Researcher: The surface in question is a strand near the target's C-terminus, with the loop leading into it and a neighbouring helix. The target is an antibiotic biosynthesis monooxygenase from Alphaproteobacteria, and the binder is a nanobody.

Target sequence: MTQKQIQLTGAMICTTERLAEVRAALPEHIRLTRLEPGCLKFDVVERDGGRFEVDELFSDRAAFDAHQARGAASDWARVTAGLPREYEISEV

Starting nanobody: QVQLVESGGGSAQPGGSLRLSCAVSGSIYNVRESGWFRQAPGKQRELVARIERESGTINYADSVKGRFTISRDNGWNTVYLQSNSLKPEDSAVYYCNVKTLLPDLNYKIKYWGQGTQVTVSS

Here is the predicted structure of the unmutated complex.
Amino acid sequence: MTQKQIQLTGAMICTTERLAEVRAALPEHIRLTRLEPGCLKFDVVERDGGRFEVDELFSDRAAFDAHQARGAASDWARVTAGLPREYEISEV
Amino acid sequence: QVQLVESGGGSAQPGGSLRLSCAVSGSIYNVRESGWFRQAPGKQRELVARIERESGTINYADSVKGRFTISRDNGWNTVYLQSNSLKPEDSAVYYCNVKTLLPDLNYKIKYWGQGTQVTVSS
Repeated sequence: MTQKQIQLTGAMICTTERLAEVRAALPEHIRLTRLEPGCLKFDVVERDGGRFEVDELFSDRAAFDAHQARGAASDWARVTAGLPREYEISEV
Repeated sequence: QVQLVESGGGSAQPGGSLRLSCAVSGSIYNVRESGWFRQAPGKQRELVARIERESGTINYADSVKGRFTISRDNGWNTVYLQSNSLKPEDSAVYYCNVKTLLPDLNYKIKYWGQGTQVTVSS
């Protein structure tokens, strides 16, 4: 059976007050995510107004779930807690 | 983890009917809207029908109005599309879509299923 890949796209909105901390934490979050088994794409682009646009692709549901679990236990989760997010998650 | 599973697709003759189902599994906090989209080869994904939980608002694409009916169970665990008077133009992959809001975290998340093929013979 062919496994469906998991795509997440969208944005996180960071307030001005938290921008410095989010910017400081982002490179390590990207580095660790790209090292995860099954991470096929993990791109983050900062736009005006503190909008951090994301485009993520994982090889299967297990890889995606493992990513979500690692992220929830990471410094990234602490640094970004409570920031609004608008995501789309799909099988591709 | 939330997963959407579509079923009920398949082949039909013109004028026939199919009932599509979308089962929502996993931990989902608060479904606000469910819907069906479709995509034919070489075309953009288009809305077929949507139903909003709080208002009860239902919208249909003009091309299916009067022929298709969206509904859901009381718990919003399953969303249905009753597709009657099928035409060859209805042939497409049909996708379930669920919109949620996580109030405590300000997360707006849209979930998409993997799709189910509907083929109406010409």

Modeller: These structures and binding effects are model predictions, so experiments might show something different. Numbering runs sequentially along each chain, without an antibody scheme. Each round is compared with the reference, the best design so far. At first that is the starting nanobody, which has no reliable placement on the target.

Researcher: What does K108L do, in the binder's CDR3 loop?

Modeller: It reduces predicted binding. Leucine replaces a long, positively charged side chain with a branched hydrophobic one, but neither design docks convincingly, so contacts cannot explain the loss.

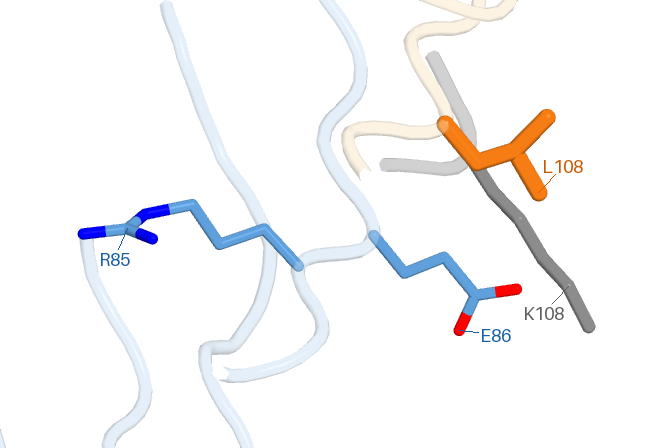
K108L near target Arg85 and Glu86, with the old side chain in gray, the new one in orange and target residues in blue. Dashes in these pictures mark polar contacts in a single prediction; the discussion ignores those that don't recur across predictions.

Researcher: And K108T/Y111H, both in CDR3?

Modeller: That is a poorer predicted binder. Threonine removes the charge at 108, and histidine puts a smaller, more polar ring at 111. The placement remains uncertain, and either substitution could be responsible.

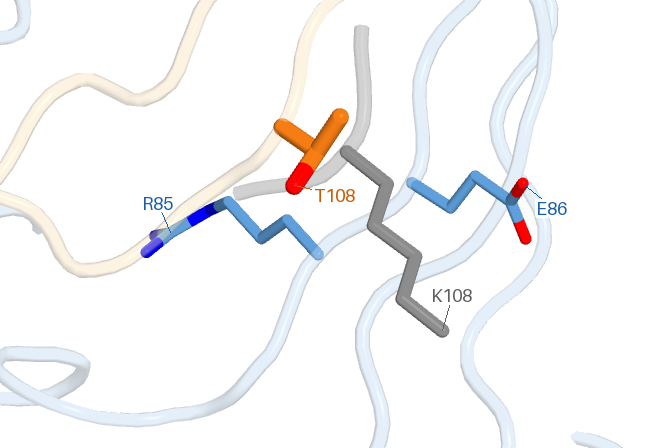
K108T beside target Arg85 and Glu86.

Researcher: What about Y107F in the same loop?

Modeller: Predicted binding is essentially unchanged, and the reference stays. There are no dependable contacts to compare, but the hydroxyl of binder Tyr107 seems to matter little here.

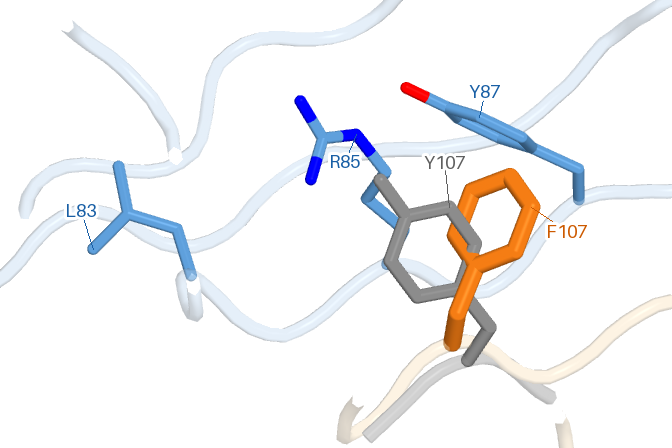
Y107F with target Leu83, Arg85 and Tyr87.

Researcher: How does N106S fare, one position earlier?

Modeller: Predicted binding is reduced. Serine is still polar, but is shorter than asparagine and lacks its amide. Without a settled pose, the loss cannot be tied to a target partner.

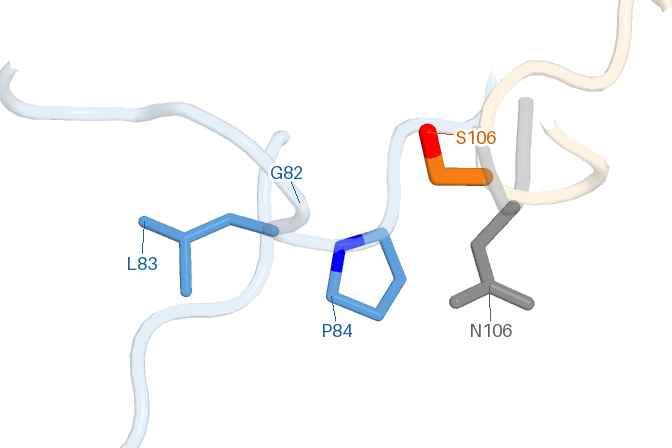
N106S near target Gly82, Leu83 and Pro84.

Researcher: What happens with Y111F?

Modeller: It makes a poorer predicted binder. Only the hydroxyl is removed, which suggests that this group is useful at 111, although the docking is too uncertain to show why.

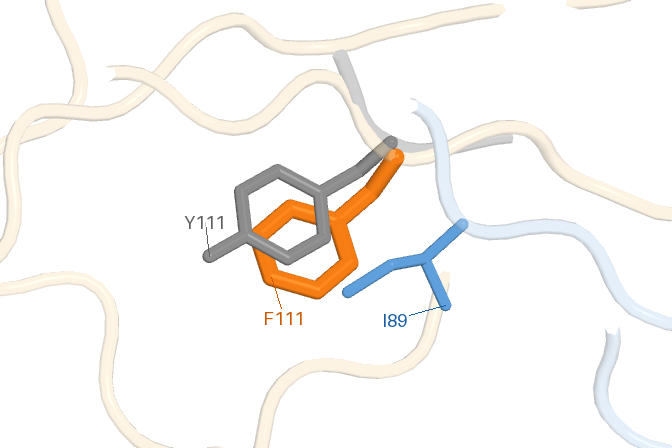
Y111F beside target Ile89.

Researcher: What comes of T57I/Y107W, in CDR2 and CDR3?

Modeller: Predicted binding is greatly improved, and this becomes the reference. The nanobody now has a well-defined pose, with its Trp107 resting against target Arg85, while its Ile57 makes no consistent contact with the target. A broad indole ring suits the long side chain and flat charged end of arginine, so tryptophan is the more plausible contributor. The substitutions arrive together, however, so neither can take sole credit.

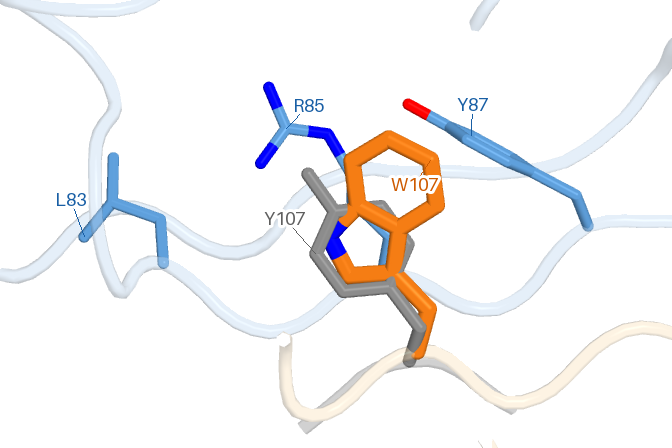
Y107W with target Leu83, Arg85 and Tyr87.

Researcher: On that background, what does K108I/Y111A do?

Modeller: It gives a much poorer predicted binder. Like the lysine, binder Ile108 forms backbone hydrogen bonds with target Arg85 and Tyr87 and lies against Glu86. But Ala111 hardly reaches target Ile89, which the tyrosine covers, and binder Trp112 loses contact with target Ser90.

New interactions do not compensate: binder Asn106 and Gln114 hydrogen-bond to target Gly82 and Glu91 respectively, and Trp107 meets target Tyr87. Lost packing is a likely cost, as is removing a positive charge beside the target's acidic Glu86.

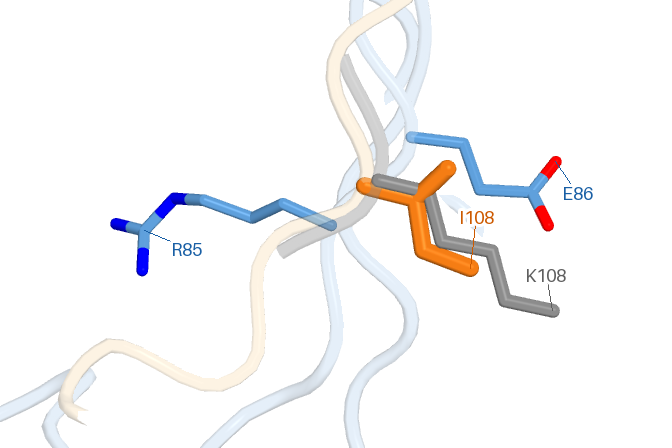
K108I next to target Arg85 and Glu86.

Researcher: And K110R, also in CDR3?

Modeller: This is a better predicted binder, so Arg110 is carried forward. Both residues pair through their backbone with target Tyr87 and Ile89. Lysine also touches target Glu88 and forms a salt bridge with it, whereas arginine does neither despite its matching charge. Elsewhere, binder Asn106 gains a hydrogen bond to the backbone of target Gly82, and binder Gln114 loses contact with target Lys4. The benefit may be indirect, since the contacts at 110 do not explain it.

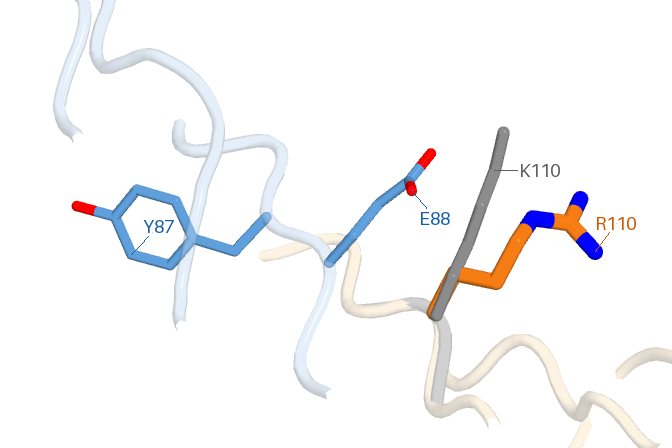
K110R with target Tyr87 and Glu88.

Researcher: How does N106D/Y111F compare?

Modeller: Predicted binding is sharply reduced, and the pose is no longer trustworthy. In the reference, Asn106 bonds to target Gly82 and lies against Pro84, while Tyr111 covers target Ile89. Aspartate's side chain cannot donate a hydrogen bond to a backbone carbonyl, which may matter. Y111F is also unfavorable alone in the starting design, so both could contribute.

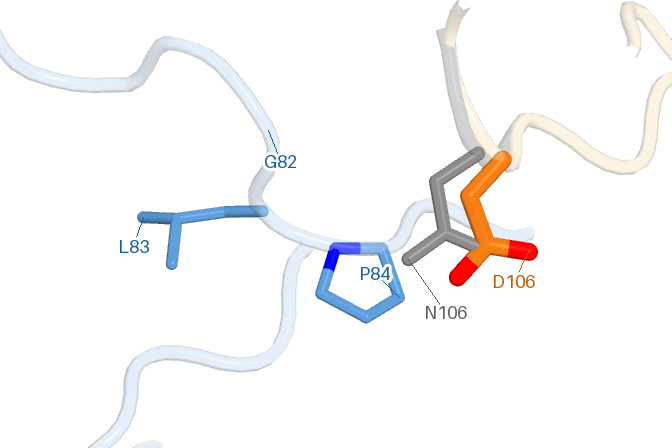
N106D near target Gly82, Leu83 and Pro84.

Researcher: What about N106I/Y111M at the same positions?

Modeller: The pair yields a far poorer predicted binder, with no clear placement. Isoleucine lacks the amide that reaches target Gly82, and methionine offers target Ile89 a flexible chain in place of a flat ring. Hydrophobic character alone seems insufficient, though the two effects cannot be separated.

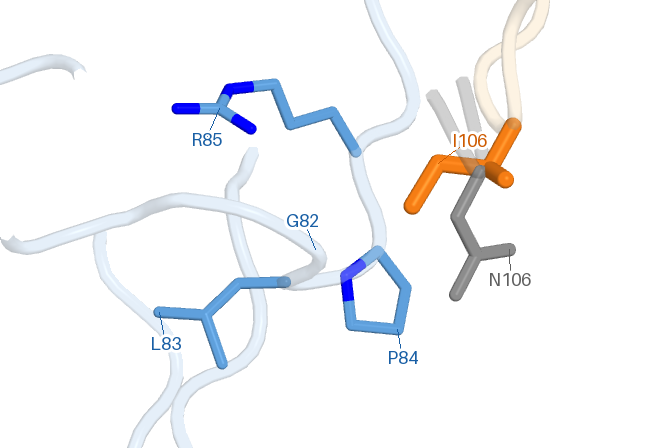
N106I with target Gly82, Leu83, Pro84 and Arg85.

Researcher: What does I28T/T100V do, in CDR1 and CDR3?

Modeller: It improves predicted binding, and both substitutions join the reference. Neither position touches the target consistently, before or after, but binder Trp107 now reaches target Tyr87 as well as Arg85. Each exchange keeps a branched side chain, making 28 more polar and 100 less so. They might adjust how the loops sit, though the contacts do not reveal which one matters.

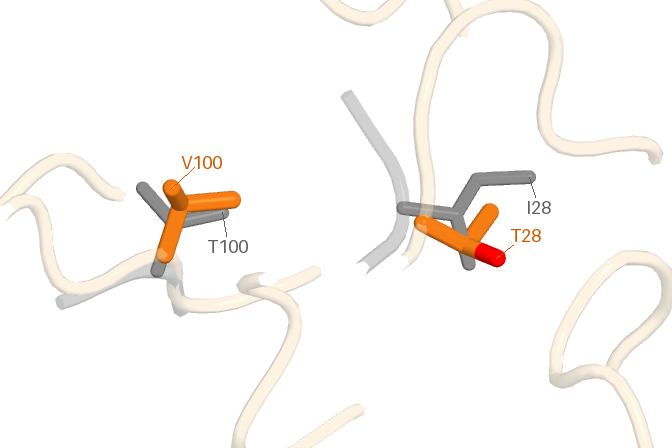
I28T and T100V, with no target residue close enough to be drawn.

Researcher: And I109G/R110F, side by side in CDR3?

Modeller: Predicted binding is greatly reduced, and the docking becomes uncertain. In the reference, Ile109 sits against target Ile89, and the Arg110 backbone pairs with the target strand. Glycine removes a hydrophobic side chain and loosens the backbone, which could undermine that pairing. Replacing the charge at 110 with a bulky ring may add to the cost.

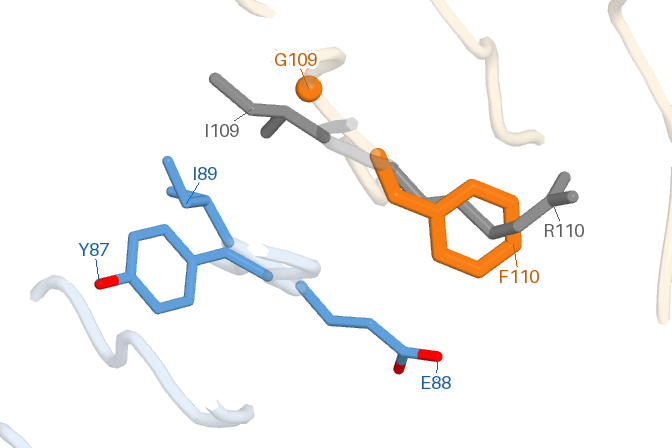
I109G and R110F laid onto the earlier design's pose, with target Tyr87, Glu88 and Ile89.

Researcher: What is the result of N106Q/R110I?

Modeller: A poorer predicted binder. Gln106 keeps asparagine's contacts with target Gly82, Pro84 and Arg85, and Ile110 keeps the backbone pairing while adding contact with target Glu88. However, binder Trp107 no longer touches target Tyr87. That loss could account for the result, as could a hydrophobic group replacing a positive one near an acid.

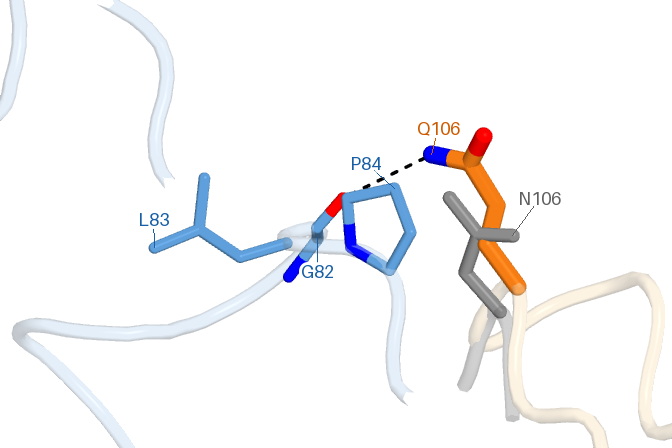
N106Q beside target Gly82, Leu83 and Pro84.

Researcher: How does N106S behave in the current reference?

Modeller: It reduces predicted binding here too. Ser106 still touches target Pro84 and pairs with the backbone of Arg85, but the hydrogen bond to target Gly82 disappears. As this substitution comes alone, it supports the inference that asparagine's reach matters: serine is probably too short.

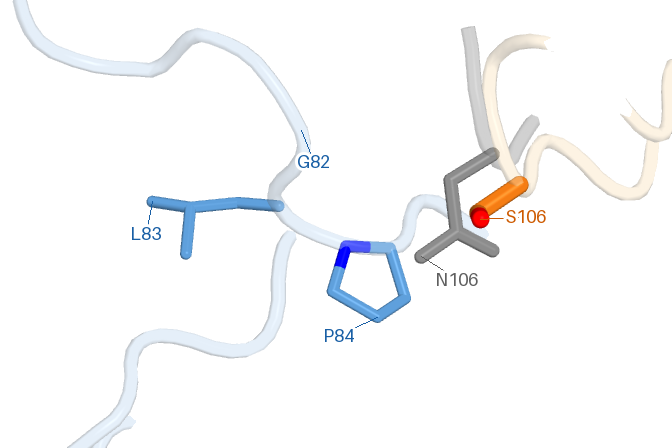
N106S with target Gly82, Leu83 and Pro84.

Researcher: What about N106I/W107M?

Modeller: That round produces a much poorer predicted binder. Ile106 keeps the contacts with target Pro84 and Arg85, but merely touches Gly82 where asparagine hydrogen-bonds to it. Met107 retains tryptophan's contact with target Arg85 and misses Tyr87. Losing both a polar anchor and aromatic packing is a plausible explanation, with their shares unknown.

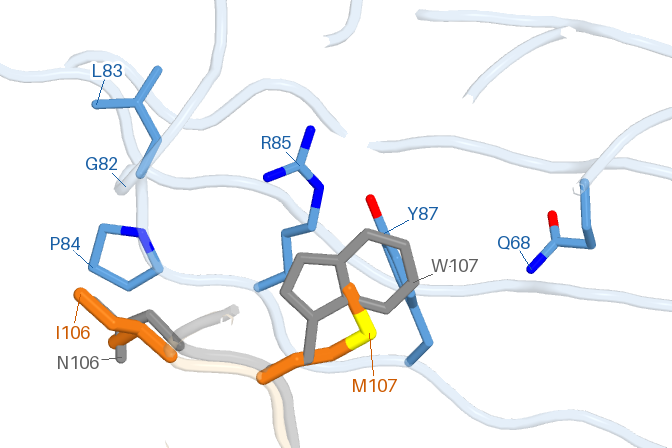
N106I and W107M among target Gln68, Gly82, Leu83, Pro84, Arg85 and Tyr87.

Researcher: And R110L/Y111Q?

Modeller: Predicted binding is strongly reduced, leaving no reliable pose. Leucine removes the charge from a residue paired with target Tyr87 and Ile89, and glutamine replaces the ring lying on that isoleucine with a polar amide. The latter seems a poor match for a hydrophobic partner, but either change may be costly.

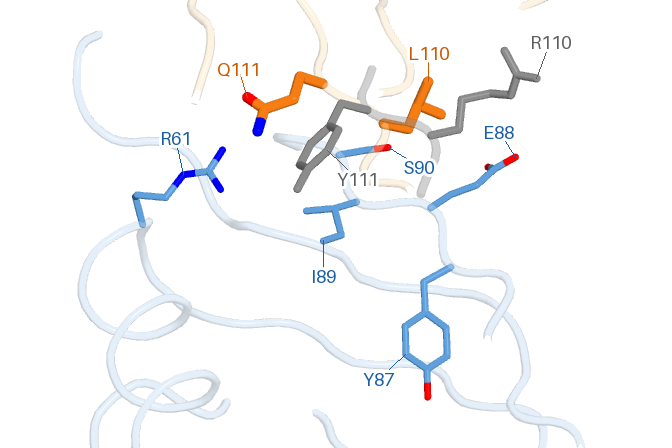
R110L and Y111Q with target Arg61, Tyr87, Glu88, Ile89 and Ser90.

Researcher: Which design is best overall?

Modeller: The one carrying I28T/T57I/T100V/Y107W/K110R. It is a far better predicted binder than the start, with a confidently modelled interface.

Final nanobody: QVQLVESGGGSAQPGGSLRLSCAVSGSTYNVRESGWFRQAPGKQRELVARIERESGIINYADSVKGRFTISRDNGWNTVYLQSNSLKPEDSAVYYCNVKVLLPDLNWKIRYWGQGTQVTVSS

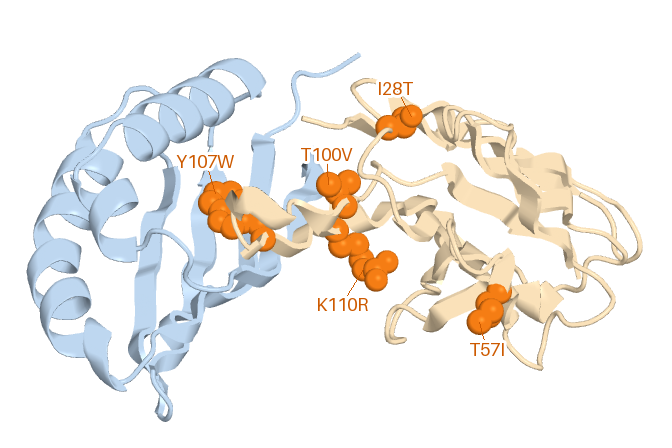
The whole final complex, with the target in pale blue, the binder in pale orange and side chains that differ from the start as orange spheres.

Researcher: So what does this target want from a binder?

Modeller: The predictions favor a binder strand running alongside the target's own. The backbones of binder Asn106, Lys108, Arg110 and Trp112 hydrogen-bond along target Arg85, Tyr87 and Ile89. The framework extends the interface: Trp112 also bonds to target Glu88 and touches Ser90, Gln114 meets target Lys4 and Glu91, and binder Gln3 lies against target Arg61.

Among side chains, they favor asparagine at 106 to reach the backbone of target Gly82, and a large aromatic at 107 to span target Arg85 and Tyr87. They prefer positive residues near the target's glutamates, lysine at 108 and arginine at 110, although neither forms a salt bridge in the final model. Target Ile89 is best served by hydrophobic Ile109 and aromatic Tyr111, hydroxyl included.

The changes to avoid, on these predictions, are losing the amide at 106, removing the charge at 108 or 110, placing glycine at 109, and giving up the rings at 107 or 111. Several of those preferences rest on paired substitutions, so they are less certain for each position alone.